Editing a nanobody against a HicB-like antitoxin

The target is a HicB-like antitoxin domain-containing protein from Hyphomicrobiaceae.

Target sequence: MGTMKYVGLLDGSGDVWGVMIPDAPGVHGGGATPEEAIADATSALSEVAAMMAAEGSPIANPRPLPIVLADQSVIDHVAFCGATTVMIPLLSDA

Starting nanobody, numbered sequentially rather than by an antibody scheme: QVQLVESGGGLVQAGGSLRLSCAASGRTSNIVFVGWFRQAPGKEREFVAAIDLSDGSTYYADSVKGRFTISRDNAKNTVYLQMNSLKPEDTAVYYCAATAIIEEYSDDWFRQYWGQGTQVTVSS

The predicted pose of the binder on its target:
């Protein structure tokens, strides 16, 4: 099955990195490396999606990359932080 | 690693047409999306149109649907925005943006590049 992927905005330097996901507000990741921050955001997205599904309000589907990058808040975040765009998979595990 | 140069802007009367070009150079094989954005004085930058270079899918803001067409010449590193039935409200600086895969990482990592913009002025 295909895995849904959400746009993530990665920013940081040195040993302080963070990821936010515009289409999943409140989901964030952090870590000492870009890879750790991405992994943390991936885990957080999975947990929030599972929690929302259990409450009867499944997480919204991701928007296409060009549409997300068109949001003014995303443009501003990229401009202020020098963010790199990464795709964050919604993992469906048990 | 990618440079974008917009051209084709200018002064045009309402109801007229213009075609904008966005020429890409550098590491262009990694570009997966190209889009057009615009910013009028005192307003926030807004989305106009985008094309997914992998499958040709196109996306438009509601305000330009039916009037603007985004396209690409597959033999060239150039994306076009055909703007018809122009209105004074279309007056803005138009920016080209490209989203490219960062080769040092997986195919899930992208960087956005912006051109310097081209002025479009639509007079009544």
């Amino acid at each position: 099955m295909g895995t849904m992927k959400y746009v993530g905005l990665l920013d940081g330097s040195g040993d302080v990195w963070g990821v936010m996901i515009p289409d999943a507000p409140g989901v964030h990741g952090g870590g000492a490396t870009p890879e750790e921050a991405i992994a943390d955001a991936t885990s957080a997205l999975s947990e929030v999606a599972a929690m929302m599904a259990a409450e009867g309000s499944p997480i919204a589907n991701p928007r296409p990359l060009p549409i997300v990058l068109a949001d003014q808040s995303v443009i501003d975040h990229v401009a202020f932080c020098g963010a790199t765009t990464v795709m964050i998979p919604l993992l469906s595990d048990a | 690693q990618v440079q974008l140069v917009e051209s084709g802007g200018g002064l045009v009367q309402a109801g007229g047409s213009l075609r904008l070009s966005c020429a890409a150079s550098g590491r262009t094989s990694n570009i997966v999306f190209v889009g057009w954005f615009r910013q009028a004085p005192g307003k926030e930058r807004e989305f106009v149109a985008a094309i997914d270079l992998s499958d040709g899918s196109t996306y438009y803001a509601d305000s330009v649907k039916g009037r603007f067409t985004i396209s690409r010449d597959n033999a060239k590193n150039t994306v076009y925005l055909q703007m018809n039935s122009l209105k004074p409200e279309d007056t803005a600086v138009y920016y080209c943006a490209a989203t490219a895969i960062i080769e040092e990482y997986s195919d899930d990592w992208f960087r956005q590049y912006w051109g310097q913009g081209t002025q479009v002025t639509v007079s009544s």

None of these binders has been made or assayed, so every structure and every effect on binding is a prediction.

1. We begin in the nanobody's CDR3 with F110->I, which is predicted to be deleterious. In the starting design, F110 rests against the target's L65, T85 and M87, and its backbone forms a hydrogen bond with that of T85. With isoleucine, the binder can no longer be placed reliably. Both side chains are hydrophobic, so this spot probably asks for something more specific, such as a flat ring. The starting design remains the incumbent, our best so far.

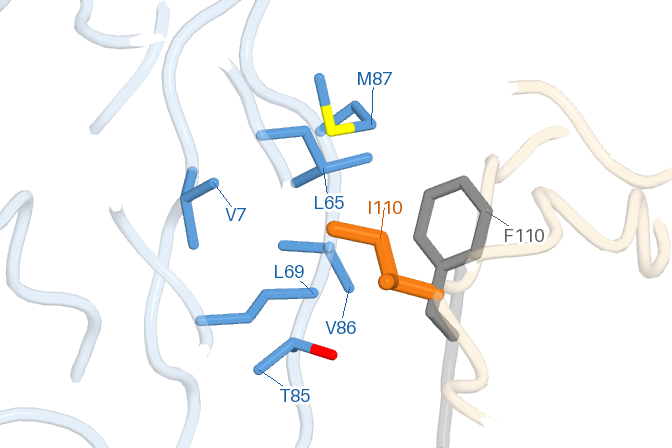
F110->I near target L65, T85 and M87, with the old side chain in gray, the new one in orange and the target's residues in blue. Dashes in these pictures mark polar contacts in a single prediction; a bond that most other predictions lack is treated as absent in the text.

2. Next comes Q112->V, also in CDR3, and it is predicted to be deleterious. The glutamine only grazes the target's L69, yet the valine variant has no dependable binding geometry. So light a contact does not explain the loss; perhaps a branched side chain disturbs the loop. We keep Q112.

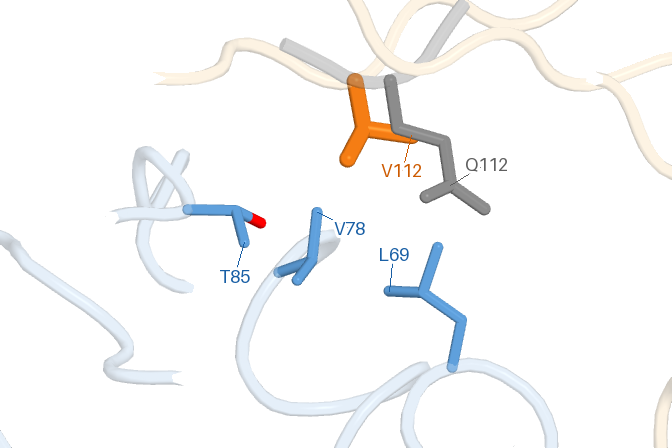
Q112->V beside target L69, V78 and T85.

3. The prediction for F110->W is deleterious. Tryptophan keeps an aromatic ring where phenylalanine meets the target's L65, T85 and M87, but it is larger, and the placement of the binder becomes uncertain. Together with the isoleucine result, this suggests a site that is particular about size and shape. The incumbent stands.

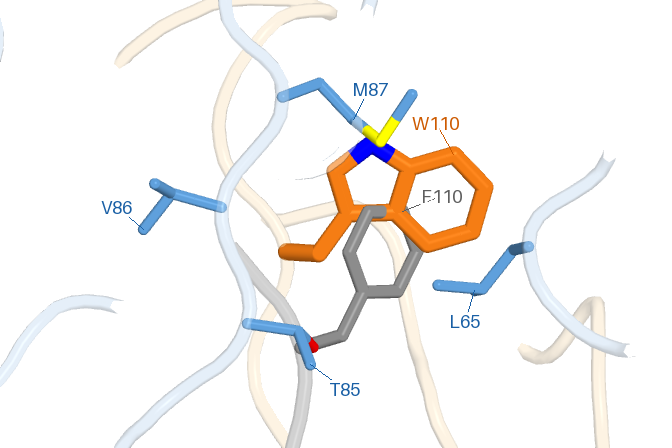
F110->W with target L65, T85, V86 and M87.

4. In CDR1, F33->N is predicted to be beneficial. The phenylalanine lies against the target's helical residues L65 and P66, whereas the smaller, polar asparagine touches only P66. The binder's framework residue R45 also gives up a backbone hydrogen bond to target Q72. These losses do not account for a gain, though a smaller side chain may let the rest of the interface settle more comfortably. The N33 design becomes the incumbent.

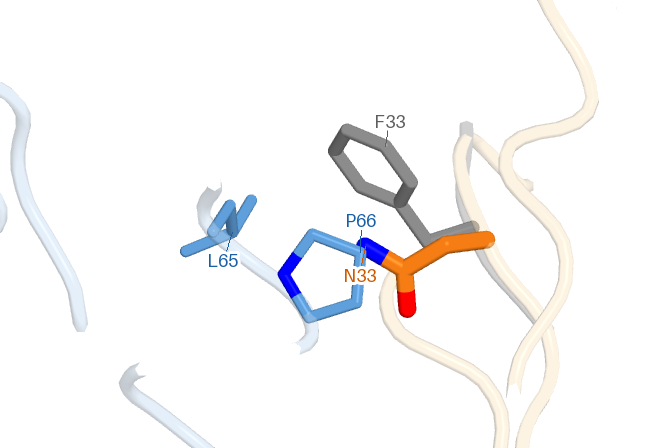
F33->N next to target L65 and P66.

5. Y59->K, in CDR2, is predicted to be strongly deleterious. In the incumbent, the tyrosine covers the target's P64, P66 and I67, where a loop runs into a helix. With lysine, no reliable complex emerges. Aromatic rings stack well against prolines, and a flexible chain ending in a charge is probably a poor substitute on this nonpolar patch. Y59 stays.

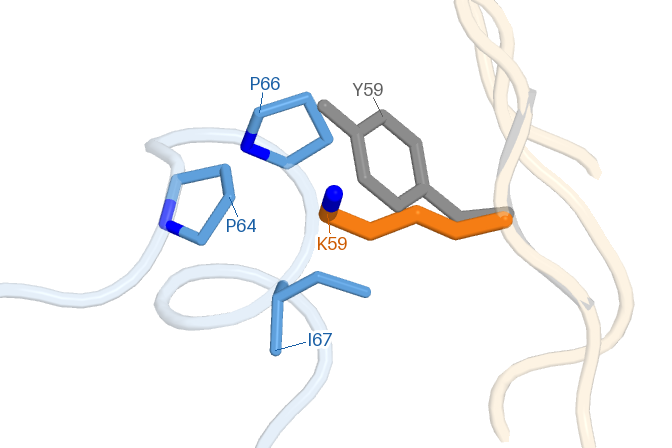
Y59->K, with the variant laid onto the earlier design's pose, near target P64, P66 and I67.

6. Back in CDR3, we have W109->V, an edit predicted to be deleterious. The tryptophan spans the target's L10, T84 and V86, all in strands, and reaches I38 in a helix. Valine holds on to V86 alone. It is still hydrophobic, but apparently too short to fill the space between these parts of the target. We retain the tryptophan.

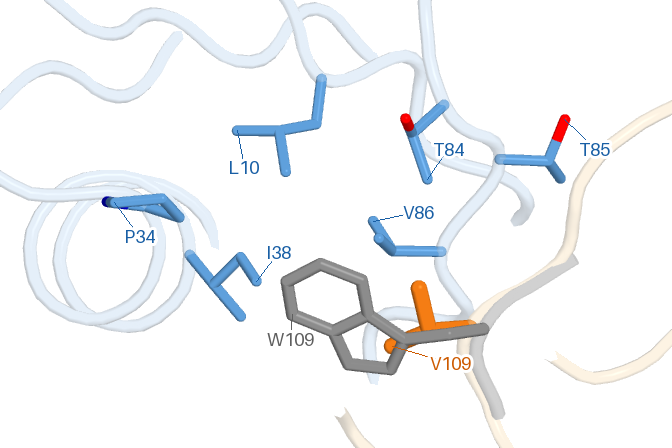
W109->V among target L10, I38, T84 and V86.

7. With Y59->D, the predicted effect is strongly deleterious. The ring that covers target P64, P66 and I67 gives way to a short carboxylate, and the binder's position is left unresolved. Since both a positive and a negative residue fare badly here, the likely problem is trading a broad ring for a charge of either sign. The incumbent is unchanged.

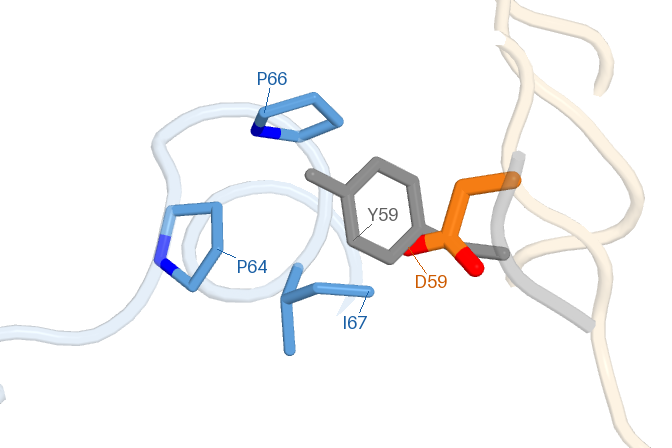
Y59->D facing target P64, P66 and I67.

8. T99->W, near the start of CDR3, is predicted to be strongly deleterious. The small threonine sits against L69 on the target's helix. Tryptophan might in principle bury more of that leucine, but the variant yields no trustworthy arrangement of the two proteins. There is probably too little room for its double ring, and T99 is kept.

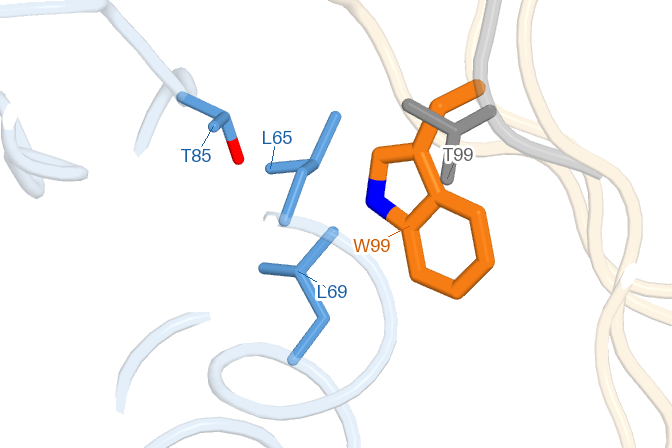
T99->W beside target L65, L69 and T85.

9. For F110->Q, the prediction is strongly deleterious. A polar amide replaces the ring that lies against target L65, T85 and M87, and the complex loses its defined geometry. This costs more than either hydrophobic replacement, plausibly because an amide is hard to bury among leucine and methionine side chains. Phenylalanine stays.

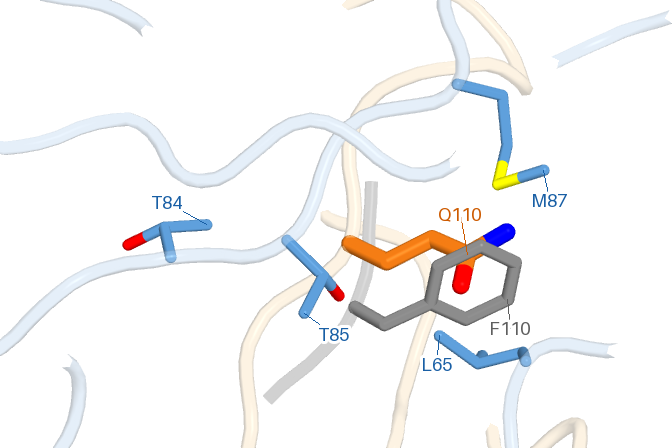
F110->Q near target L65, T84, T85 and M87.

10. D108->E, in CDR3, is predicted to be neutral. The aspartate forms a salt bridge with the target's K5, touches M87 and shares a backbone hydrogen bond with it. Glutamate preserves all of this and also leans against K5, while the neighbouring binder residue W109 loses touch with target T84. The position seems to tolerate extra length when the charge is retained. With no clear gain, the incumbent keeps D108.

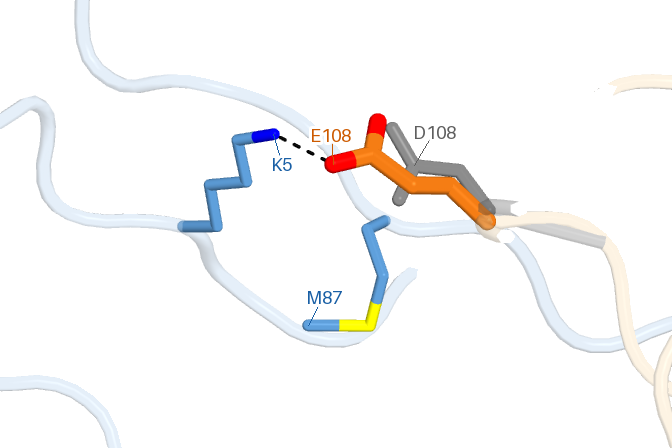
D108->E with target K5 and M87.

11. At the same position, D108->H is predicted to be strongly deleterious. Histidine has no negative charge to offer the target's K5, and the binder no longer adopts a well-defined position. Set beside the glutamate result, this suggests that the salt bridge matters, although the ring's shape may also contribute. We stay with aspartate.

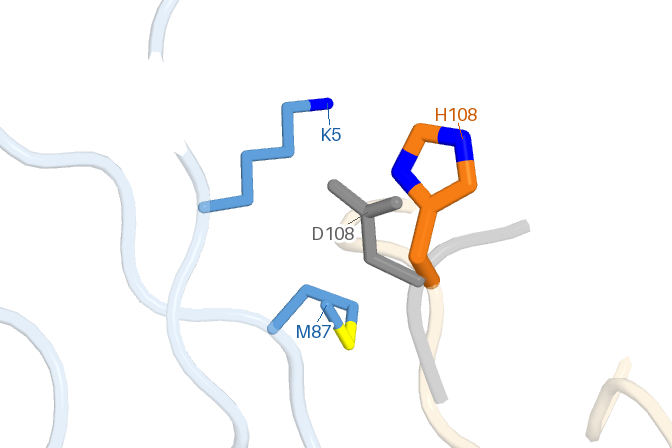
D108->H opposite target K5 and M87.

12. Turning to CDR2, S54->R is predicted to be beneficial. Neither the serine nor the arginine makes a lasting contact with the target, so the contacts offer no explanation. The target is acidic overall, and an added positive charge could help at a distance, but that is conjecture. R54 joins N33 in the new incumbent.

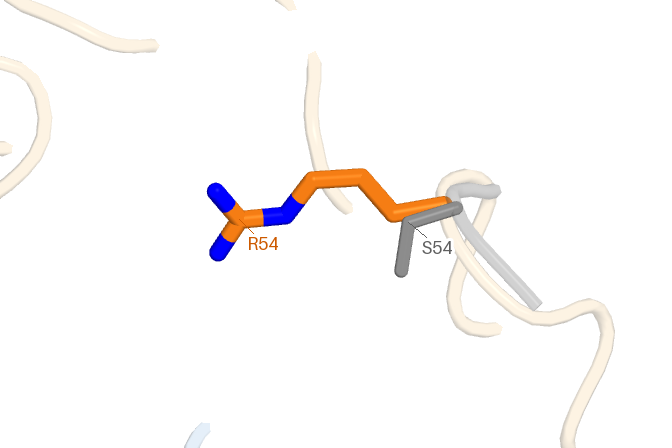
S54->R, with no target residue close enough to be drawn.

13. The edit F110->K is predicted to be strongly deleterious. It puts a charge where the ring meets target L65, T85 and M87, and the resulting complex is too uncertain to interpret. The pattern at this position is consistent: other hydrophobic residues lose ground, and polar or charged ones lose much more. Both shape and nonpolar character appear to count, and F110 remains.

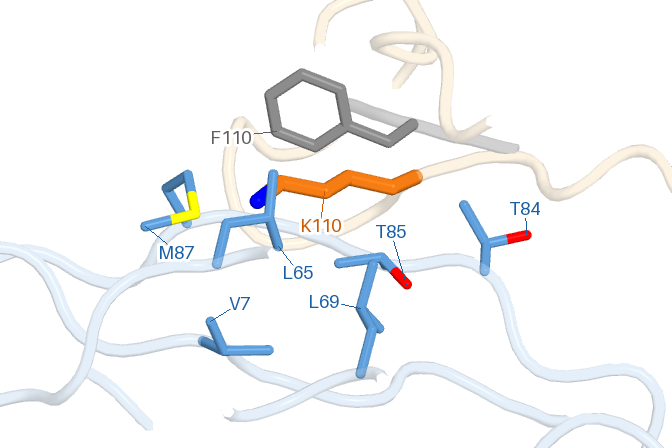
F110->K, with the variant laid onto the earlier design's pose, near target L65, T85 and M87.

14. For S106->G, in CDR3, the predicted effect is beneficial. Position 106 has no persistent contact with the target before or after. Elsewhere, the binder's E44 loses its contact with target Q72, and the binder's Q112 loses a hydrogen bond that it makes to target T85 in the incumbent. None of this explains an improvement. Glycine can adopt backbone angles that other residues find difficult, so it may ease the turn leading into binder residues 108 to 110. We carry G106 forward with N33 and R54.

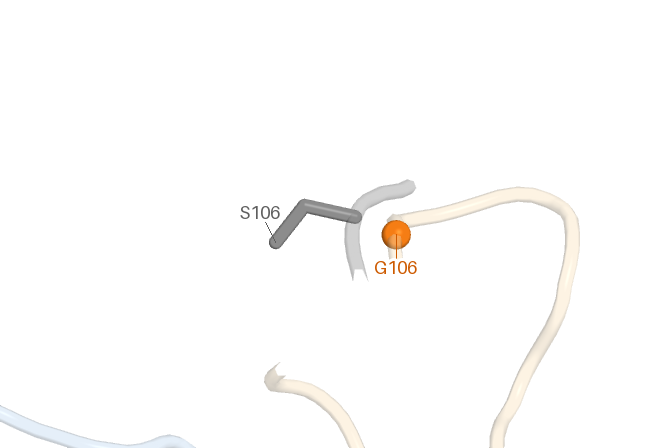
S106->G, with no target residue near enough to appear.

15. W109->E is predicted to be strongly deleterious. Of the tryptophan's partners on the target, L10, I38, T84 and V86, glutamate keeps only V86, and a new contact between binder Y105 and target P34 does not make up the difference. Valine keeps the same partner at a smaller cost, which suggests that a charge in this hydrophobic site adds a penalty to the loss of bulk. The incumbent holds.

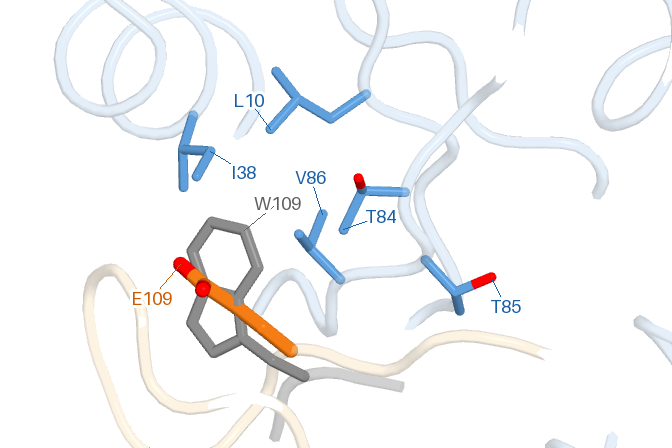
W109->E among target L10, I38, T84 and V86.

16. Q112->W is predicted to be strongly deleterious. Where glutamine just brushes the target's L69, tryptophan presses against L69 and V78 and forms a hydrogen bond to T85, and binder R45 regains its backbone bond to target Q72. However, the binder's F37 loses target A70, its W114 loses target I75, and its E44 comes close to the like-charged target D76. The bulky ring seems to shift the framework, so that local gains are outweighed. With valine also unfavorable, the flexible, polar glutamine appears to suit this position better, and we keep it.

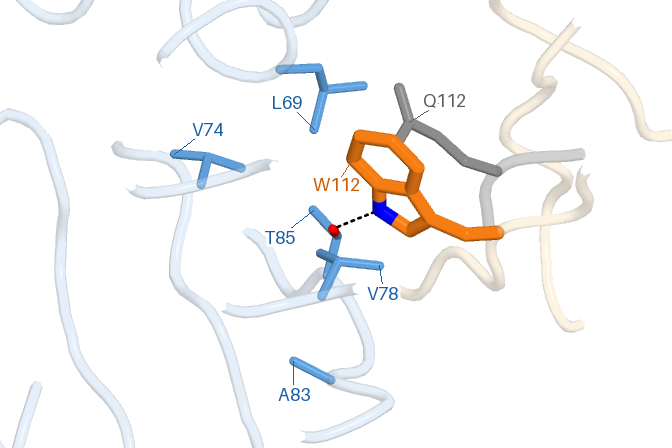
Q112->W near target L69, V78 and T85.

The best design overall is the incumbent from trial 14, carrying F33->N/S54->R/S106->G. It is predicted to be a large improvement on the start, and its interface is modelled with confidence.

Final sequence: QVQLVESGGGLVQAGGSLRLSCAASGRTSNIVNVGWFRQAPGKEREFVAAIDLRDGSTYYADSVKGRFTISRDNAKNTVYLQMNSLKPEDTAVYYCAATAIIEEYGDDWFRQYWGQGTQVTVSS

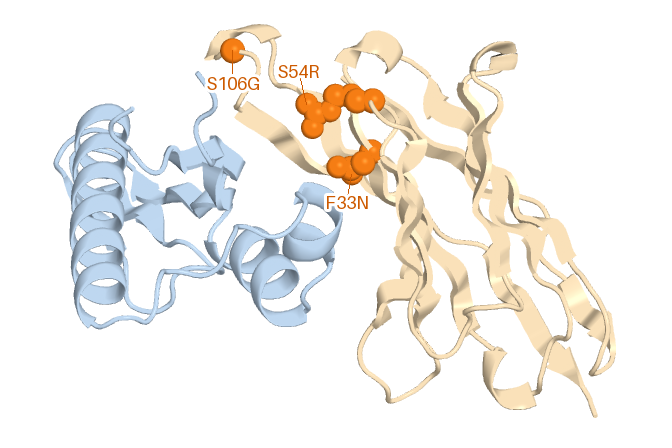
The whole final complex, with the target in pale blue, the binder in pale orange and the side chains that differ from the start as orange spheres.

So what does this target want? The predictions favor a CDR3 that lies along the target's strand, with backbone hydrogen bonds from binder D108 to target M87 and from binder F110 to target T85. In that stretch they favor an acid, aspartate or glutamate, at 108 to pair with target K5; a large hydrophobic side chain, tryptophan, at 109 to reach L10, I38, T84 and V86; and phenylalanine at 110 against L65, T85 and M87.

Around the target's helix, they favor the aromatic Y59 over P64, P66 and I67, the small T99 against L69, and asparagine over phenylalanine at 33 beside P66. The binder's framework residues F37, F47 and W114 add contacts with target I67, A70 and I75, though no trial varies them. Away from the contact surface, R54 and G106 are favored for reasons that remain uncertain.

The predictions argue against charges at binder positions 59, 109 and 110, against shrinking W109 or reshaping F110, and against giving up the acid at 108. They also disfavor tryptophan at 99, and valine or tryptophan in place of Q112, even when the replacement makes new contacts of its own.